Editing an antibody Fv against ribosomal protein L30

The target was bacterial 50S ribosomal protein L30: MANTAGSRVLRITLKRSGIGCPRYQRETLRGLGLTRLGKTTTRHDSPSLQGRLRTVRHLIEVCEHES

The starting binder was an antibody Fv: VH: QVQLQESGPGLVKPSETLSLTCTVSGGSITSLSYEWGWIRQPPGKGLEWIGSILAGENPYYNPSLKSRVTISVDTSKNQFSLKMNSMTAADTAVYYCARAVALTRSKGKIKFYNYFDYWGQGTLVTVSS VL: QSALTQPPSVSGAPGQRVAISCTGSSAVNLGGNIVHWYQQLPRTAPKLLIYGNSNRPSGVPDRFSGSQSGTSASLVITGLQPEDEADYFCQSEDLDHNATVFGTGTKVTVL

Predicted complex (target, then binder):
């Protein structure tokens, strides 16, 4: 398992429900662990994370997380 | 300063595959802050986005072109490329490569605006027998 | 629908104000209400003019301004100059299809 130490850490908060959104957007939220409004997760920034965040960017708030 | 330069043939026969390369200088193609895009413009007409790629991820494409387009990255050459199959006269256009700013800081938050801040000069591709 | 509609042309005399609209089919189709603008001088590549609705990159004069409300965005040029004669394009995202979309383009003519 690769360690991404030194990479930027992002805090992602679900701000809008995925109800009414296309299936791929709802599946992306589930994969991010954003299962209910107000839930927050932290993730290391990566190309795969950015693709997923882009998909649901209208539903989330993203901040840099100080570690 | 980042510069982008398109290269490839200016003439393609109908039904053949277009292959273009964009060389990036003055910056790394692997930066997580940027995506790399292809946009085309038929003579006298508007801009049409073809597709974009973040290095290390799968590309994403204009739905109307998706079935015949492939975008890829060669990190060792600091280049990204476009292949478009089954060219027709309707595909005659100036083809641009461009850099997209994927992440923008705004008021303590990160926004995914995805605007194109640097463009190549463009290369005309004519589809003709 | 993934097209962004702009008027084909607008014109004004030097010193005047012109406005260019960019209209999507719904607020969702404006990429979460975010629009960018590009200027394309004749026979050149497009150049970023406004990003994130209203932000000017360094080097863009303050006579260019942008705004967004509802399903529409606007680019305003005040104090119109002869060098502003160009094509102008808006850009946003089609969130339903995960795709970047450009507007139909507006030719600005300086009289």
């Amino acid at each position: 398992m690769a360690n991404t130490a030194g990479s930027r850490v992002l805090r992602i908060t679900l701000k809008r429900s995925g109800i009414g959104c296309p299936r791929y957007q709802r599946e992306t939220l589930r994969g991010l662990g954003l299962t209910r409004l107000g839930k927050t997760t932290t993730r290391h920034d990566s190309p795969s994370l950015q693709g997923r965040l882009r998909t649901v960017r209208h539903l989330i708030e993203v901040c840099e997380h100080e570690s | 300063q980042v510069q982008l330069q398109e290269s490839g043939p200016g003439l393609v026969k109908p039904s053949e595959t277009l292959s273009l390369t964009c060389t990036v200088s003055g910056g790394s193609i692997t930066s997580l802050s940027y995506e790399w895009g292809w946009i085309r413009q038929p003579p006298g007409k508007g801009l049409e986005w073809i597709g974009s790629i973040l290095a290390g991820e799968n590309p994403y494409y204009n739905p109307s072109l998706k079935s015949r387009v492939t975008i890829s990255v060669d990190t060792s050459k600091n280049q990204f490329s476009l292949k478009m199959n089954s060219m027709t006269a309707a595909d005659t256009a100036v083809y641009y490569c461009a850099r997209a700013v994927a992440l923008t800081r705004s008021k303590g938050k990160i926004k995914f605006y995805n605007y194109f801040d640097y463009w190549g000069q463009g290369t005309l591709v004519t589809v003709s027998s | 629908q993934s097209a962004l509609t702009q008027p084909p042309s607008v014109s004004g005399a030097p010193g005047q104000r012109v406005a260019i609209s960019c209209t999507g089919s719904s607020a969702v189709n404006l990429g979460g209400n975010i629009v960018h603008w590009y200027q394309q001088l004749p026979r050149t590549a497009p150049k970023l003019l406004i990003y994130g609705n209203s932000n000017r990159p360094s080097g863009v004069p303050d006579r260019f301004s942008g705004s967004q409300s509802g399903t529409s965005a606007s680019l305003v040029i005040t104090g119109l100059q002869p060098e502003d004669e160009a094509d102008y394009f808006c850009q946003s995202e089609d969130l339903d299809h995960n795709a970047t979309v450009f507007g139909t383009g507006t030719k600005v003519t300086v009289l």

Residues are numbered sequentially along each chain, not by an antibody convention. The site took in helical target residues Y24, Q25, P47, Q50, L53, R54, R57 and H58, loop residues D45 and S46, and a strand carrying E61, V62 and E64. Heavy-chain CDR-H1 and CDR-H2 lay around target P47, CDR-H3 reached from the helix to the strand, and light-chain CDR-L3 faced target Y24, R54 and R57. All structures and effects on binding described here were computed, not measured.

The first mutant combined heavy-chain G to S at position 56 with F to E at position 112. G56, in CDR-H2, had grazed target P47, while F112, in CDR-H3, had rested against target L53, R57 and V62. Predicted affinity fell, and the starting design remained the parent sequence, the best so far and the base for further edits. The mutant could not be placed reliably on the target. Burying a charge beside nonpolar residues may have been costly, though the edits were not separated.

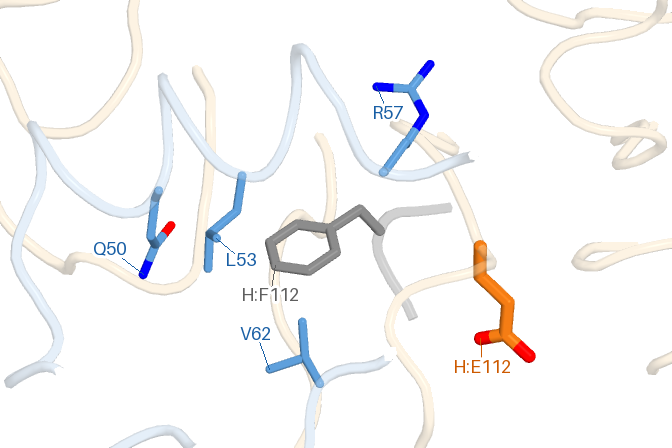
Heavy-chain F to E at position 112, overlaid on the parent's pose, with the old side chain gray, the new one orange and target Q50, L53, R57 and V62 blue. Here and below, any dashes link polar atoms that lie close in one sampled model; the text counts only contacts that most of the models share.

Next came heavy-chain L to M at position 32 and F to I at position 112. L32, in CDR-H1, had touched target D45, S46 and P47 and made a backbone hydrogen bond to Q50. Predicted affinity held steady, so neither edit was kept. Methionine retained those contacts and reached target A5, while isoleucine lay against target L53, R54 and R57, with a backbone hydrogen bond to R57. Both positions stayed hydrophobic, which probably explained the tolerance.

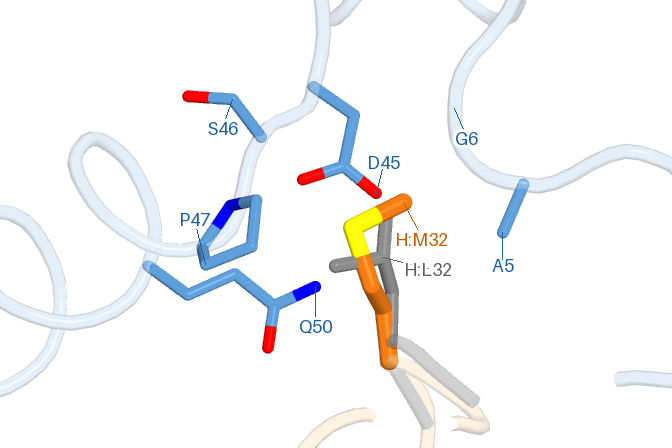
Heavy-chain L to M at position 32, with target A5, D45, S46, P47 and Q50.

Heavy-chain F to A at position 112 removed the ring that had covered target L53, R57 and V62. Predicted affinity fell sharply, and the parent sequence stood. No dependable pose emerged; a methyl group was probably too small to fill the space.

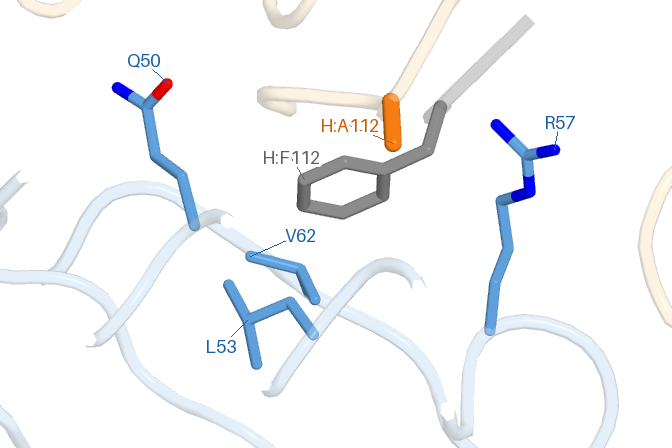
Heavy-chain F to A at position 112, with target Q50, L53, R57 and V62.

In CDR-H2, heavy-chain L to M at position 54 was paired with A to T at position 55. L54 had leaned on target P47 and Q50, and A55 had just brushed P47. With predicted affinity about the same, the pair was set aside. Methionine covered the same residues and threonine found no lasting partner, suggesting a near-equivalent surface. Elsewhere, heavy-chain F112 gained a backbone hydrogen bond to target R57, and heavy-chain L32 lost touch with target D45.

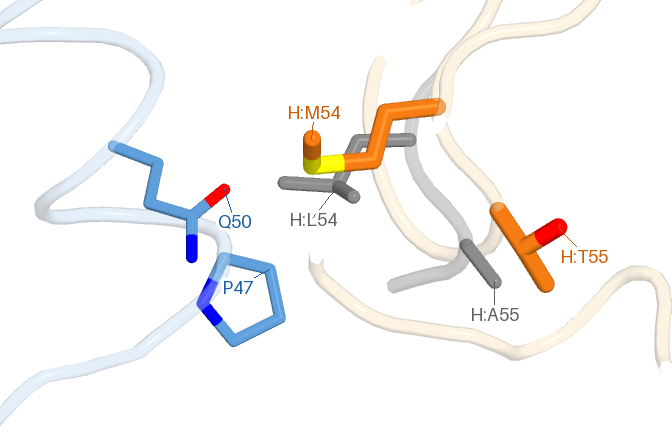
Heavy-chain L to M at position 54 and A to T at position 55, with target P47 and Q50.

Light-chain D to E at position 96 lengthened a CDR-L3 residue that had a backbone hydrogen bond to target Y24. Predicted affinity barely moved, and the parent sequence was retained. Glutamate only skimmed target P22 and Y24, while heavy-chain L54 and I110 lost their contacts with target Q50 and E64, respectively. These interactions apparently counted for little.

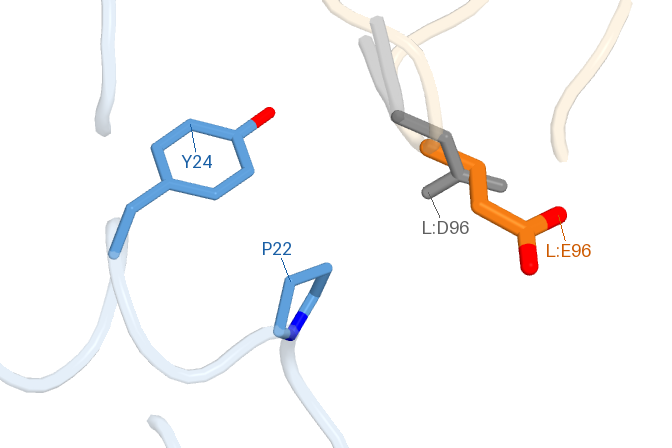
Light-chain D to E at position 96, with target P22 and Y24.

Heavy-chain E to D at position 57 shortened a CDR-H2 residue that had touched target P47 and S48 and hydrogen-bonded to the S48 backbone. Predicted affinity rose greatly, and this mutant became the parent sequence. Aspartate touched only P47. Target R54 gained a salt bridge with heavy-chain E35, but lost one with light-chain E93 and its hydrogen bond with heavy-chain Y60. The shorter side chain may have let the interface settle differently, although the contacts alone did not explain so large a gain.

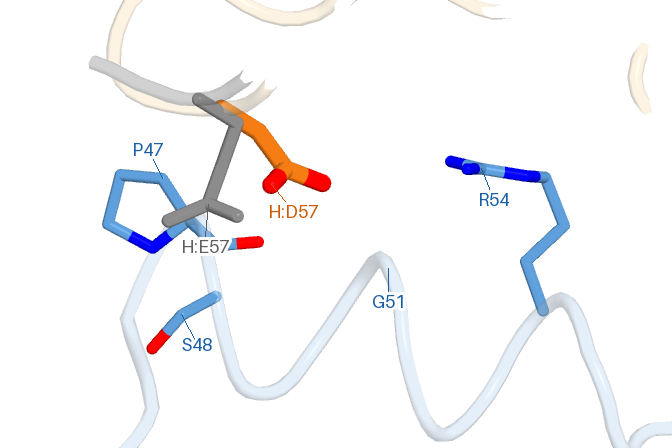
Heavy-chain E to D at position 57, with target P47, S48, G51 and R54.

The next mutant carried heavy-chain L to R at position 103, where the CDR-H3 leucine had rested on target Q50. A rise in predicted affinity brought the edit into the parent sequence. Arginine formed a salt bridge with target D45 and a hydrogen bond to Q50, probably suiting this polar patch better than leucine. Heavy-chain R105 also settled against target E64, heavy-chain I110 reached target L10, and heavy-chain G108 made a backbone-to-backbone hydrogen bond with target E64.

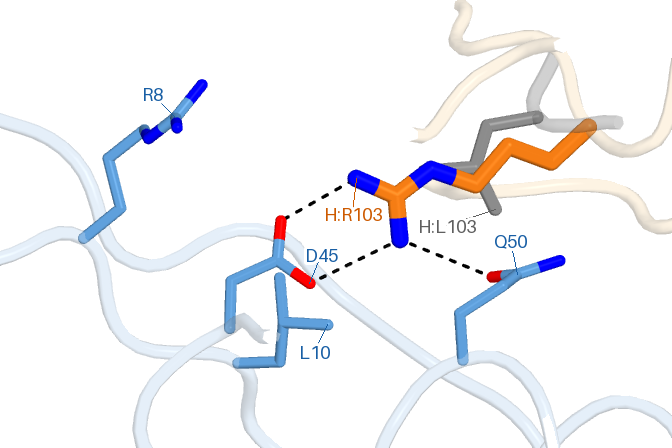
Heavy-chain L to R at position 103, with target R8, L10, D45 and Q50.

Heavy-chain L to V at position 32 was then combined with light-chain D to N at position 96. In this parent sequence, the leucine touched target S46 and P47, and the aspartate touched target P22. Predicted affinity stayed level, and neither edit was adopted. Valine added contacts with target A5 and Q50, and asparagine remained on P22. Both seemed adequate stand-ins, and the extra contacts brought no evident benefit.

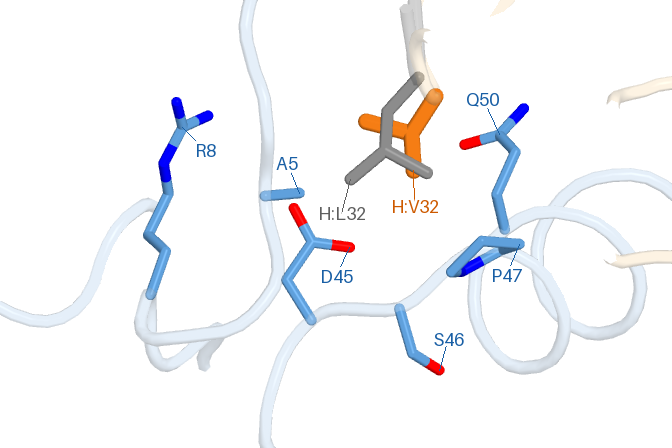
Heavy-chain L to V at position 32, with target A5, S46, P47 and Q50.

Heavy-chain A to Q at position 102 enlarged a CDR-H3 residue that had scarcely reached target Q50. Predicted affinity fell, so alanine stayed. Glutamine lay against target R54, where it may have crowded the arginine or buried an amide without a hydrogen-bond partner.

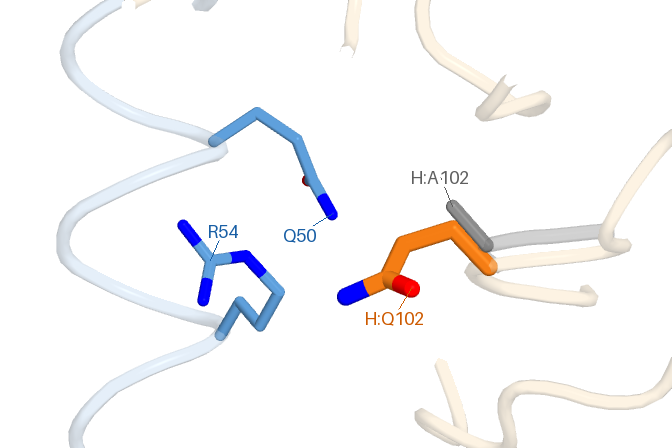
Heavy-chain A to Q at position 102, with target Q50 and R54.

Heavy-chain F to S at position 112 put a hydroxyl side chain where the ring had met target L53, R57 and V62. The result was a steep fall in predicted affinity, and the edit was dropped. No reliable complex was modelled. Like alanine, serine probably lacked the nonpolar bulk to cover this patch.

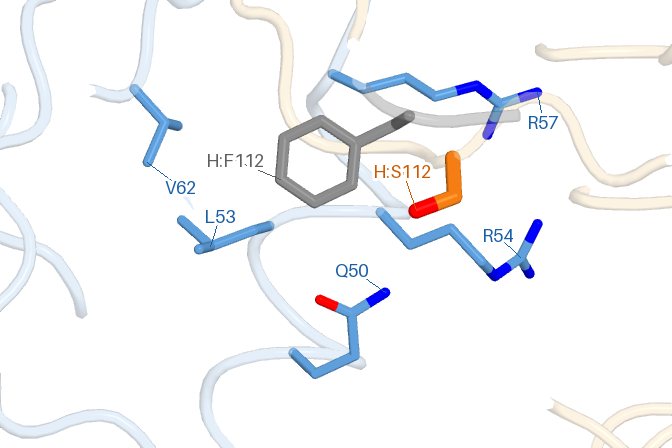
Heavy-chain F to S at position 112, overlaid on the parent's pose, with target L53, R54, R57 and V62.

Another mutant joined heavy-chain L to V at position 32 with G to P at position 108. L32 had contacted target S46 and P47, and G108, in CDR-H3, had bonded to the backbone of target E64. Predicted affinity fell far below that of the parent sequence, which was kept. The pose was uncertain. Since valine had been tolerated earlier, suspicion rested on proline, which restricts the backbone and lacks an amide hydrogen, but it was not tested alone.

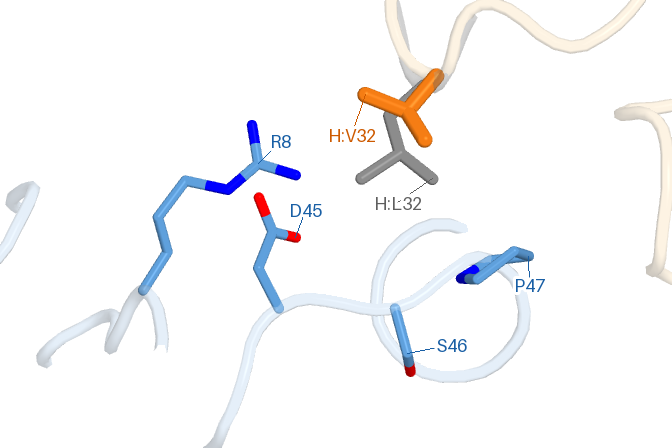
Heavy-chain L to V at position 32, overlaid on the parent's pose, with target R8, D45, S46 and P47.

Heavy-chain L to V at position 32 was also tried with F to L at position 112, replacing the residues on target S46 and P47 and on target L53, R57 and V62, respectively. Predicted affinity rose, and both edits entered the parent sequence. Valine kept S46 and P47, while leucine kept L53 and R57 but left V62. The contacts that heavy-chain R105, G108 and I110 had gained earlier disappeared. The smaller hydrophobic side chains may have fitted more comfortably, but the contacts gave no clear explanation, and neither edit could be credited alone.

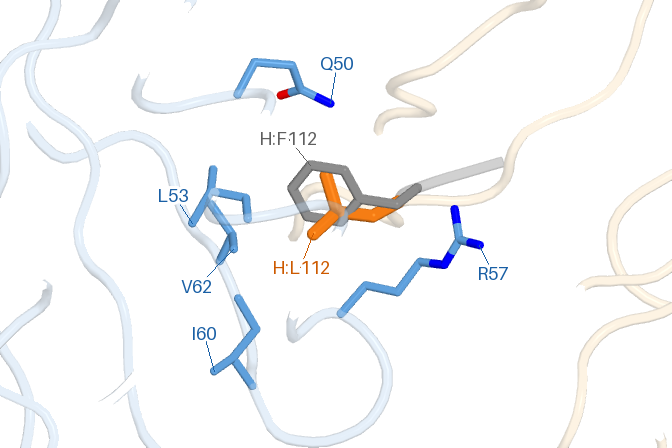
Heavy-chain F to L at position 112, with target Q50, L53, R57, I60 and V62.

Heavy-chain Y to F at position 60 removed the hydroxyl from a CDR-H2 ring lying against target R54. There was no real change in predicted affinity, and tyrosine stayed. Phenylalanine touched target G51 and R54. Heavy-chain E35 gained packing against target R54, and light-chain N98 added a backbone hydrogen bond to it and a hydrogen bond to target T55. The hydroxyl, which had already lost its bond to R54, appeared dispensable.

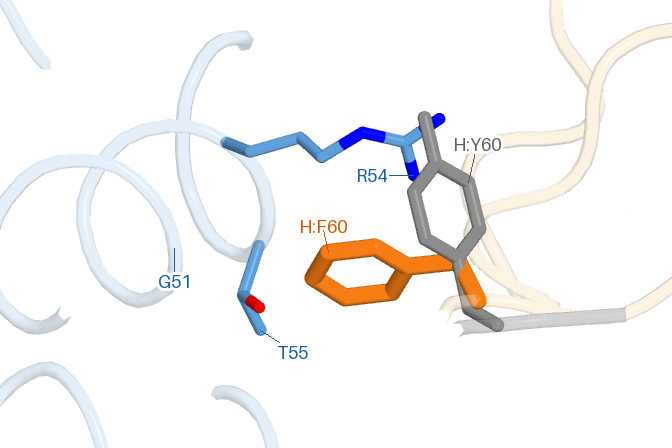
Heavy-chain Y to F at position 60, with target G51, R54 and T55.

Light-chain N to E at position 98 replaced a CDR-L3 residue hydrogen-bonded to target R54. Predicted affinity fell heavily, and the mutant was discarded. It yielded no trustworthy pose. An acid near arginine might look attractive, but glutamate may have been too long, or repelled by the binder's other acids in that region.

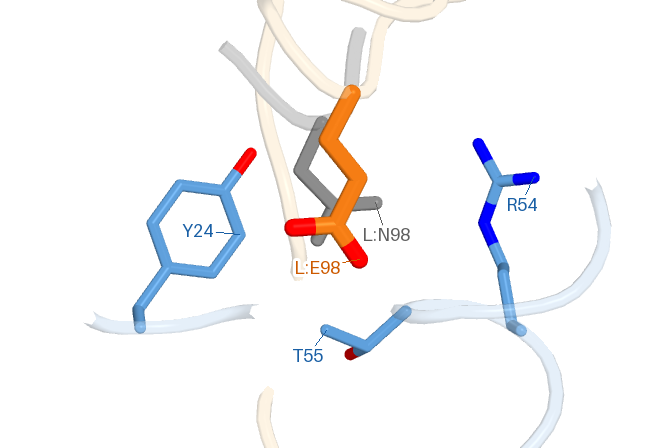
Light-chain N to E at position 98, with target Y24, R54 and T55.

Light-chain D to N at position 96 was tested alone, on a parent sequence in which the aspartate again had its backbone hydrogen bond to target Y24. Predicted affinity was essentially unchanged, and the edit was not kept. Asparagine preserved that bond and touched target P22, suggesting that the charge was unnecessary.

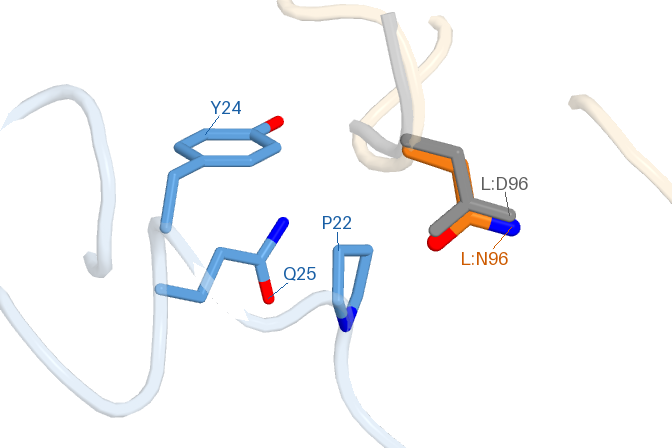
Light-chain D to N at position 96, with target P22, Y24 and Q25.

The best design overall was: VH: QVQLQESGPGLVKPSETLSLTCTVSGGSITSVSYEWGWIRQPPGKGLEWIGSILAGDNPYYNPSLKSRVTISVDTSKNQFSLKMNSMTAADTAVYYCARAVARTRSKGKIKLYNYFDYWGQGTLVTVSS VL: QSALTQPPSVSGAPGQRVAISCTGSSAVNLGGNIVHWYQQLPRTAPKLLIYGNSNRPSGVPDRFSGSQSGTSASLVITGLQPEDEADYFCQSEDLDHNATVFGTGTKVTVL

It carried heavy-chain L to V at position 32, E to D at position 57, L to R at position 103 and F to L at position 112. Its predicted affinity was far above that of the start, and its interface was modelled with confidence.

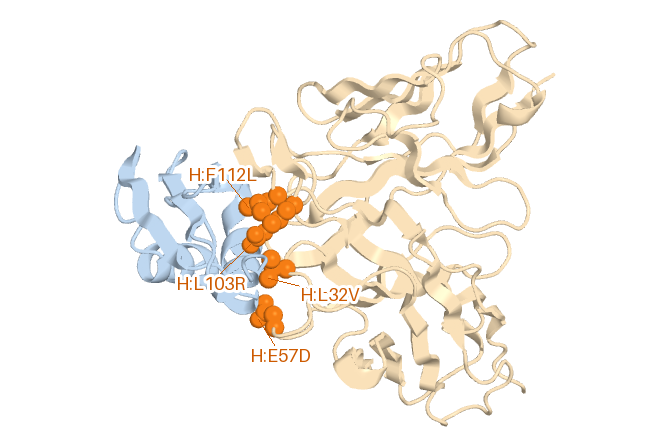
The final complex, with the target pale blue, the binder pale orange and the side chains that differ from the start as orange spheres.

The predictions favored a sizeable hydrophobic side chain at heavy-chain position 112, against target L53 and R57, with leucine doing best when paired with valine at heavy-chain position 32. They preferred aspartate to glutamate at heavy-chain position 57, beside target P47, and arginine at heavy-chain position 103, facing target D45 and Q50 despite the like charge of target R8 nearby. Heavy-chain R105, K109 and I110 held the target strand through salt bridges and backbone pairing, though they were never varied. Conservative edits at heavy-chain positions 54 and 60 and light-chain position 96 made little difference. The predictions argued against small or charged residues at heavy-chain position 112, glutamine for alanine at heavy-chain position 102, glutamate for asparagine at light-chain position 98 and, probably, proline at heavy-chain position 108.